The target is a DUF4183 domain-containing protein from Paenibacillaceae.

Target sequence: MAVQRPRPKQGDSKGSRIIRRKIAGTRNINNNPTFNRLTVVWVQRNGVPFDTTGFFARLSRGNTLVSTASFDRFGVVVFNNIRTLTNVSYTLRVFSNNGVLFRTRTIPAGVETFAIIG

Starting binder: GFPFPPEIRREFTPAELQALRIVLERLRNGKKNVLVIDDGENRRRLDIIPVLKESGEVAIYDLTLTIHDNQ

Co-folded model of the target and the binder:
């Protein structure tokens, strides 16, 4: 007589889940601005862009400031000296026009677009 | 804006859909785009891969969403 070991539970394991979806191709009409530089977007939880006029962002690597750039009024900032296909992570800090810190995030390597929600 | 099919709208919040819309409207032809979305508590990674026809036109965007449970 052998004692039965408990069987594993069926269902989700902890960890990551992968979902694949397909969207029909869009026509790239005209000269869309390319995101060939690291780009951050800042969006309200309801999907409406913040009015980010006057806000700016700084990227650092360790203790070294590597870039500063200003948001447009629709929550988009482009770091013109940071190309996409990055191989390092950055600390992102977002400031009001008065220099008050609003957000801090870590941007991992290999990111073209980083979105801050809320 | 960019219309999303129901299965996409079901998977993303309004904020995430807005971020995705910005990327898809500005995506470089034939290039992968990695979008990371961070709401302060959770982080999602979206790999956006254009699949080309023989003509060189984009037939579809293949989206792979990686969702992590907090540990």
């Amino acid at each position: 007589m052998a004692v039965q070991r408990p069987r594993p539970k069926q269902g989700d394991s902890k960890g990551s889940r992968i979902i694949r979806r397909k969207i029909a191709g869009t026509r790239n009409i005209n000269n869309n601005p390319t995101f060939n530089r690291l780009t951050v977007v800042w969006v309200q939880r309801n999907g409406v862009p913040f009015d980010t006029t006057g806000f700016f962002a700084r990227l650092s690597r360790g203790n070294t400031l590597v870039s500063t750039a200003s948001f447009d009024r629709f929550g988009v900032v482009v770091f013109n000296n940071i190309r996409t296909l990055t191989n390092v992570s950055y600390t992102l800090r977002v400031f009001s026009n008065n220099g008050v810190l609003f957000r801090t995030r870590t941007i991992p390597a290999g990111v073209e677009t980083f979105a801050i929600i809320g | 804006g960019f219309p999303f099919p129901p299965e996409i709208r079901r998977e993303f919040t309004p904020a995430e859909l807005q971020a995705l819309r910005i990327v898809l409207e500005r995506l470089r032809n034939g290039k992968k785009n990695v979008l990371v979305i961070d709401d302060g508590e959770n982080r999602r990674r979206l790999d956006i891969i254009p699949v080309l026809k023989e003509s060189g036109e984009v037939a579809i965007y293949d989206l792979t969403l990686t969702i992590h449970d907090n540990q």

All structures and binding effects are computed rather than measured.

## Mutant 1

The binder receives G40→E, at a loop glycine grazing target R105, and P50→I, at a strand position with no steady target contact. Of starting design and mutant, the better predicted binder is by far the starting design, which remains the incumbent. No reliable pose emerges; the loop may need glycine's flexibility, though neither mutation is isolated.

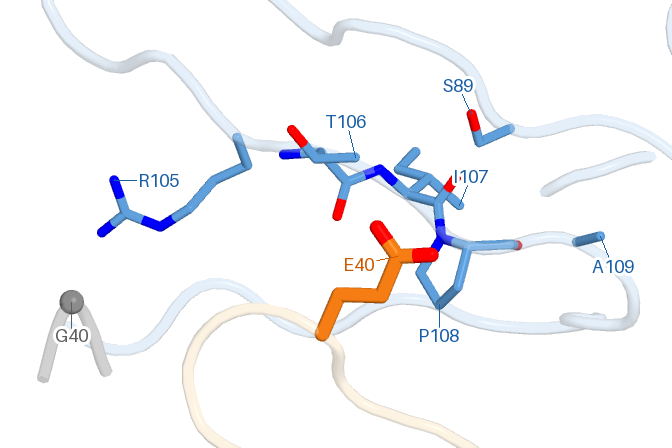
G40→E near target R105 and T106, with the old residue gray, the new orange and the target's residues blue. Here and below, any dashes link polar atoms that lie close in one sampled model; the text counts only contacts that most of the models share.

## Mutant 2

I60→G removes a strand side chain resting on target K22, and H68→N alters a tail residue brushing target G15 and S16. The substitutions are about neutral for predicted affinity, and the incumbent stays. G60 skims target I23 to G25, and binder I67 loses its backbone bond to target R17. New packing on target P108 may compensate.

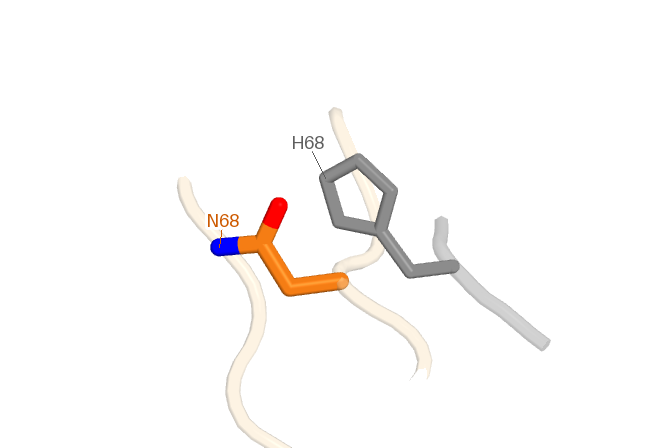
H68→N, with no target residue close enough to draw.

## Mutant 3

F2→Y adds a hydroxyl to a loop residue lying against target I23, while K32→A trims a strand residue grazing target E112. The pair leaves a stronger predicted binder, the new incumbent. Y2 keeps target I23, adds T26 and hydrogen-bonds to the A24 backbone, while A32 still grazes the target. The hydroxyl plausibly helps, but the credit cannot be divided.

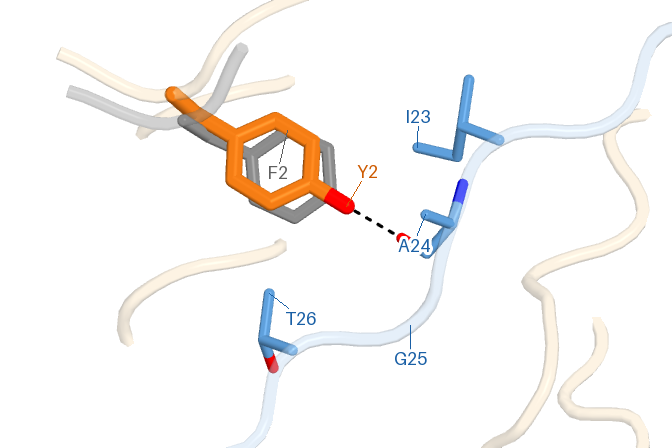
F2→Y beside target I23, A24 and T26.

## Mutant 4

D38→F replaces a first-strand aspartate that salt-bridges target R105, touches F114 and pairs with the A115 and I117 backbone. L63→D replaces a loop leucine contacting target R21 and I23. With both introduced, predicted affinity falls steeply. No convincing pose remains, perhaps because one mutation removes a charge pair and the other puts charge against a nonpolar side chain.

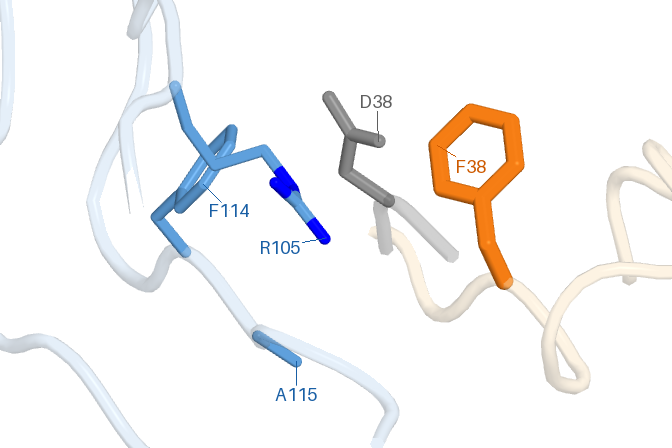
D38→F beside target R105, F114 and A115.

## Mutant 5

D38→F returns with R26→A and R28→K. Binder R26, in the second helix, lies on target F35 and V76 and salt-bridges D72; binder R28 touches target I29. Put simply, the mutant is predicted to stick far less tightly. It finds no dependable pose, plausibly because salt bridges are removed from both helix and strand.

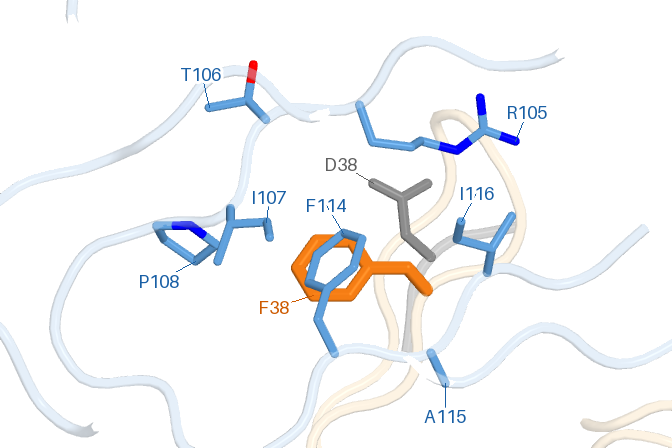
D38→F near target R105, F114 and I116.

## Mutant 6

N29→D alters a loop contact with target I29, L35→Y a strand contact with target T113, and Y61→T a strand residue lying along target I23 and G25. Of the two designs, the incumbent is expected to bind much better. The mutant cannot be placed confidently; crowding at position 35 or loss of the ring at 61 could contribute.

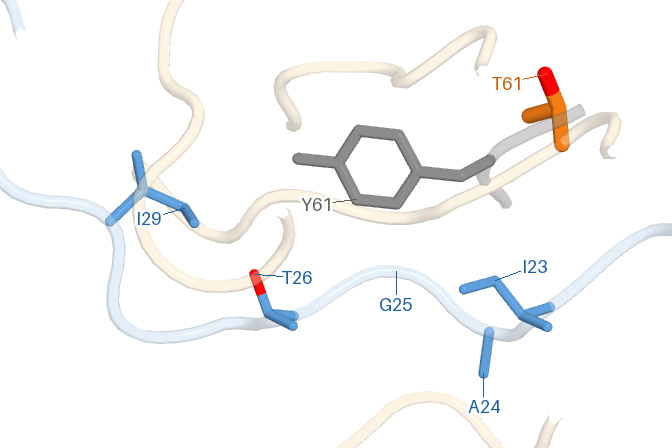
Y61→T beside target I23, A24 and G25.

## Mutant 7

S55→D and I67→E acidify two loop positions, the first without steady target contact, the second skimming target G15 to R17 and I19. The substitutions enhance predicted affinity and are carried forward. Neither new residue holds a contact, although binder L27 now meets target F35. General attraction to the target's basic N-terminal region is a possible explanation.

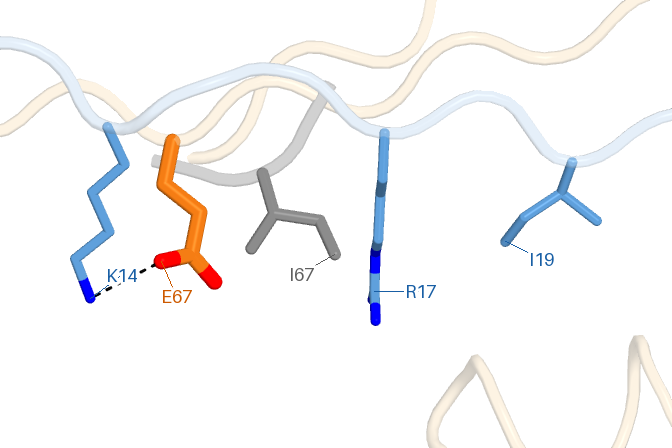
I67→E near target K14, R17 and I19.

## Mutant 8

I60→P changes the strand residue resting on target K22, and L65→E a loop residue now grazing target R17. They leave a weaker predicted binder. In a shifted pose, E65 lies along target I19 to R21, but P60 disengages and binder Y2, I8 and E11 lose packing. Proline, lacking an amide hydrogen, may disturb a strand that tolerates glycine.

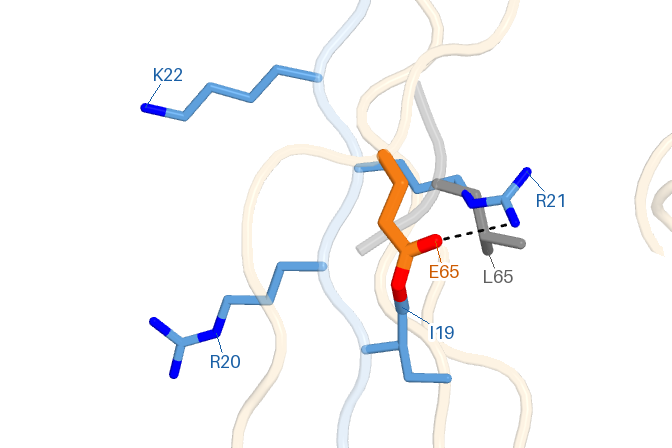
L65→E beside target I19, R20 and R21.

## Mutant 9

R26→Y and D62→Y replace the salt-bridge partners of target D72 and R20, and D39→E lengthens a strand residue contacting target R45 and I117. With these introduced, computed affinity drops sharply. Y26 loses steady contact, E39 retains only target I117, and Y62 leans on target K22. The rings apparently cannot replace the charge pairs.

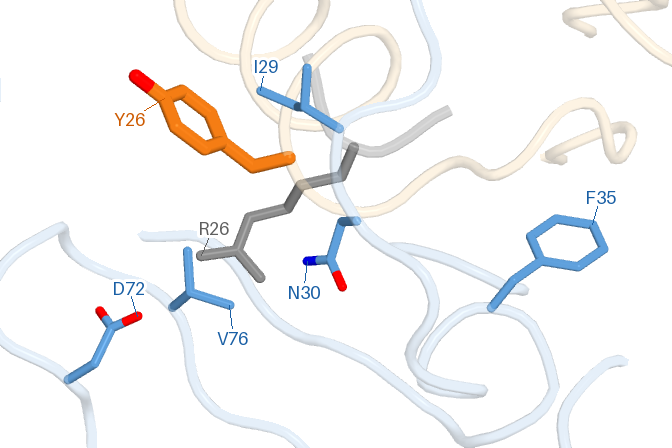
R26→Y near target F35, D72 and V76.

## Mutant 10

G40→P stiffens the loop beside target R105, while I48→V and I49→L alter second-strand residues lacking steady target contacts. In short, the modelled binder sticks much less tightly. No pose is credible, and proline's restricted backbone seems a likelier cause than the conservative mutations.

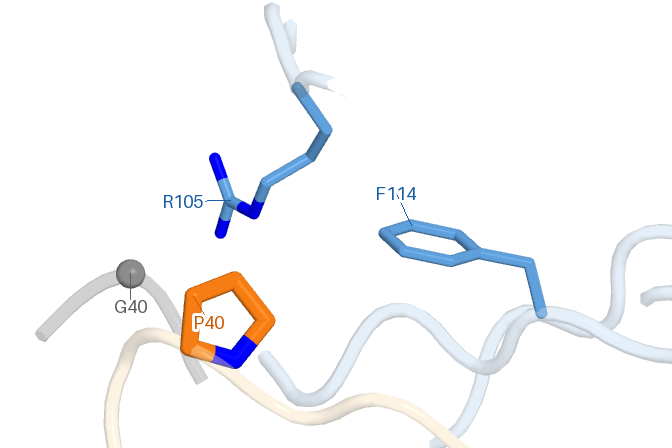
G40→P near target R105 and F114.

## Mutant 11

G40→P and I49→L recur, with binder I48 left intact. Between incumbent and mutant, the prediction strongly favors the incumbent. The pose is again unresolved, so the loss does not require I48→V.

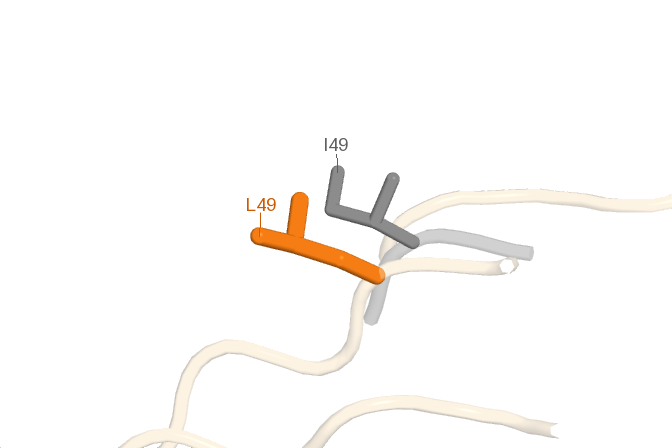
I49→L, with no target residue within drawing range.

## Mutant 12

G40→P now accompanies D47→T and I48→V, both at strand positions without steady target contact. The substitutions greatly reduce predicted affinity. P40 presses on target R105, but the pose shifts and binder I8, E11 and I22 lose packing. Every mutant lacking G40 fares badly, which implicates the glycine without isolating it.

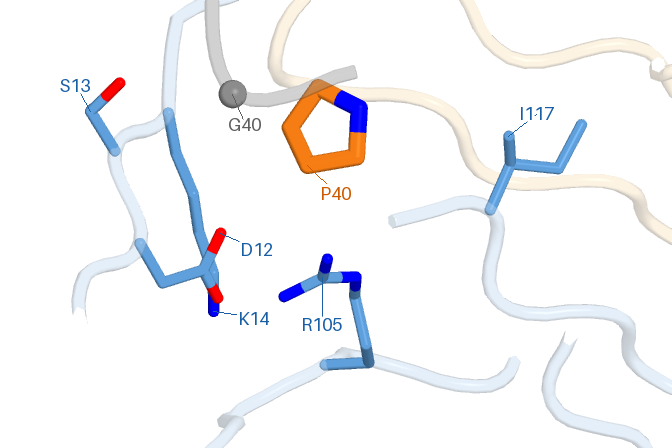
G40→P near target K14, R105 and I117.

## Mutant 13

E11→W replaces a first-helix residue lying on target I19, and E57→Y a third-strand residue salt-bridged to target R27. The result is a weaker binder in the model. The pose moves, W11 merely brushes target R20, and Y57 has no steady partner. Acids probably suit this arginine-rich stretch better than rings do.

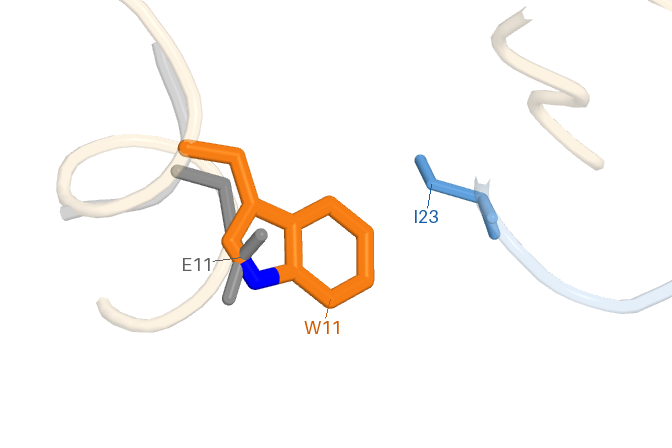
E11→W near target I23.

## Mutant 14

L46→I, I49→L and P50→I reshape the second strand at positions with no steady target contact. With these introduced, predicted affinity rises, and the mutant becomes the incumbent. The pose shifts: L49 reaches target R5 and P8, binder D39 and E41 salt-bridge target R45, and binder I60 pairs with the backbone of target R17, while some helix contacts lapse.

Removing proline may regularize the strand, though no mutation is isolated. I49→L and P50→I are evidently acceptable here, which strengthens the suspicion that their earlier failures stem from losing G40.

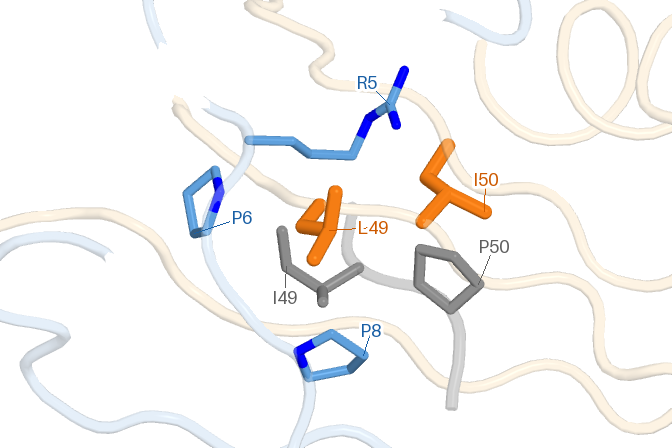
I49→L and P50→I near target R5, P6 and P8.

## Mutant 15

E7→R reverses a helix charge grazing target S16 and I18, and Y61→D replaces a ring now resting on target P8 and I19. Put simply, this binder is expected to hold on far less tightly. No trustworthy pose results. Aspartate likely suits that nonpolar patch poorly, and arginine may be repelled by the basic target.

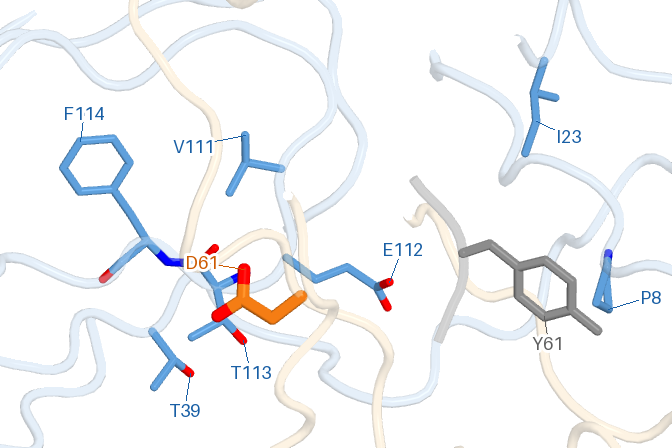
Y61→D near target P8, I23 and F114.

## Mutant 16

A15→P alters a second-helix residue nestled against target R45 and I117; R45→G removes the binder's own strand arginine, which skims target P108. Of the two designs, the incumbent is much the better predicted binder. The mutant has no settled pose. Proline may distort a close fit, or glycine may loosen the strand.

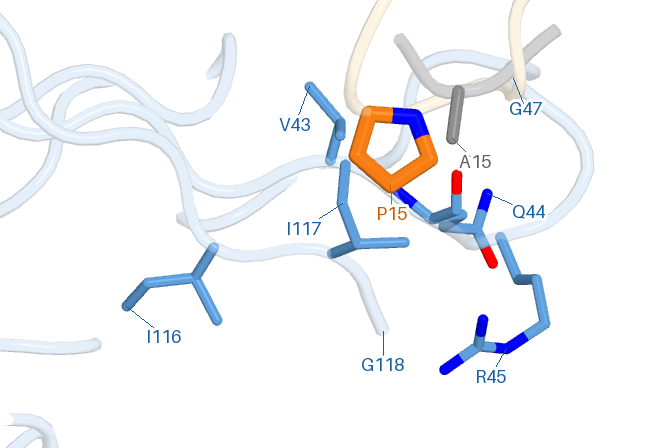
A15→P beside target V43, R45 and I117.

## Mutant 17

A32→K restores lysine where the backbone bonds to target T34. V34→H replaces a first-strand valine packed against target R5, L85 and E112. The substitutions reduce modelled affinity. K32 keeps its bond; H34 keeps the strand pairing but trades packing for a hydrogen bond to target G110. The pose shifts and binder R26 loses target D72 and V76, suggesting that the new bond is poor compensation.

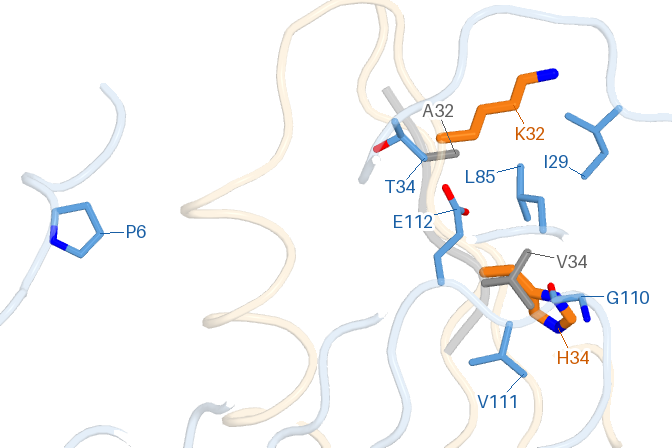
V34→H and A32→K near target T34, L85, G110 and E112.

## Mutant 18

P5→E changes a loop contact with target S16, and Q18→R a helix residue lying on target V43 and G47. They leave a far weaker predicted binder. With no reliable pose the cause is uncertain, but arginine may be too long or too positive for this site.

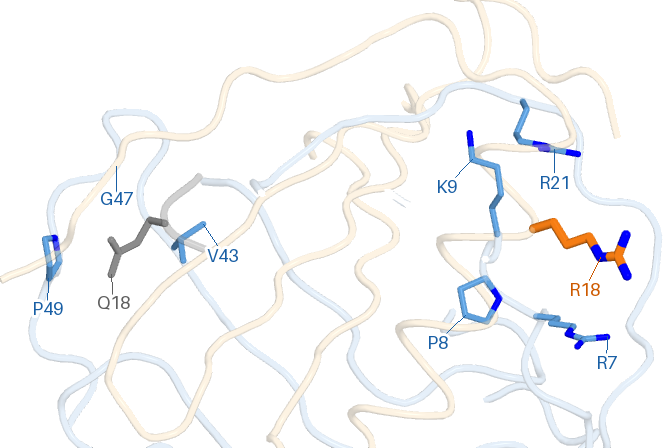
Q18→R near target R7, K9, V43 and G47.

## Mutant 19

D55→R reverses a loop charge with no steady partner, and L65→F enlarges a residue now touching target I23. With both introduced, predicted affinity falls heavily. No pose is well defined; charge repulsion would be consistent with mutant 7, though crowding by the ring is also possible.

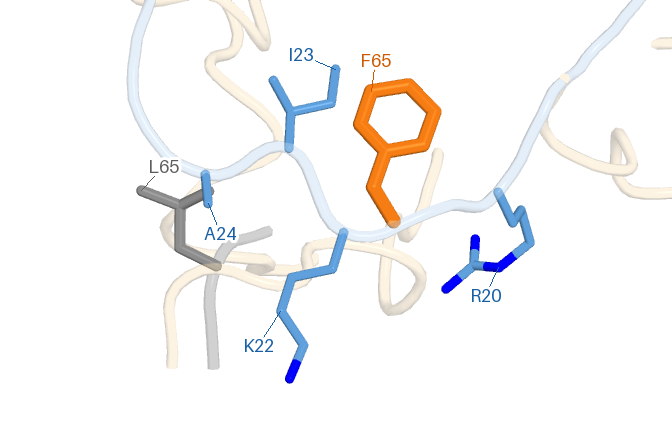
L65→F beside target R20, K22 and I23.

## What the target favors

The best design is mutant 14, predicted to bind far better than the start. It carries F2→Y, K32→A, L46→I, I49→L, P50→I, S55→D and I67→E.

Final sequence: GYPFPPEIRREFTPAELQALRIVLERLRNGKANVLVIDDGENRRRIDILIVLKEDGEVAIYDLTLTEHDNQ

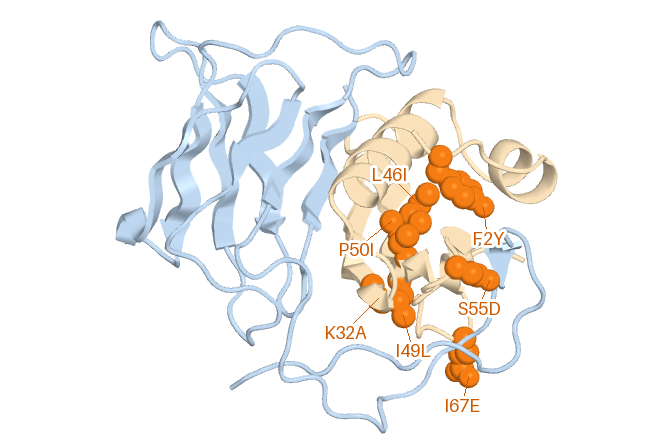
The final complex, with the target pale blue, the binder pale orange and the mutated side chains as orange spheres.

The predictions favor a binder strand, V34 to D38, paired with the backbone of target E112 to I117. Its aliphatic side chains lead into acids: D38 for target R105, and D39 and E41 for target R45. The second helix supplies a small A15, a neutral Q18, nonpolar I22 and V23, and R26, which both covers target F35 and V76 and pairs with D72. Binder L49, Y61, L63 and L65 offer nonpolar surfaces to the target's N-terminal region, while binder I60 and D62 pair with its backbone.

Because the mutations come in groups, individual preferences remain inferences. On that footing, the predictions favor keeping glycine at binder position 40 and acidic loops, and avoiding aromatic replacements for salt bridges, new prolines, polar residues at nonpolar contacts, and added arginines against this already basic target.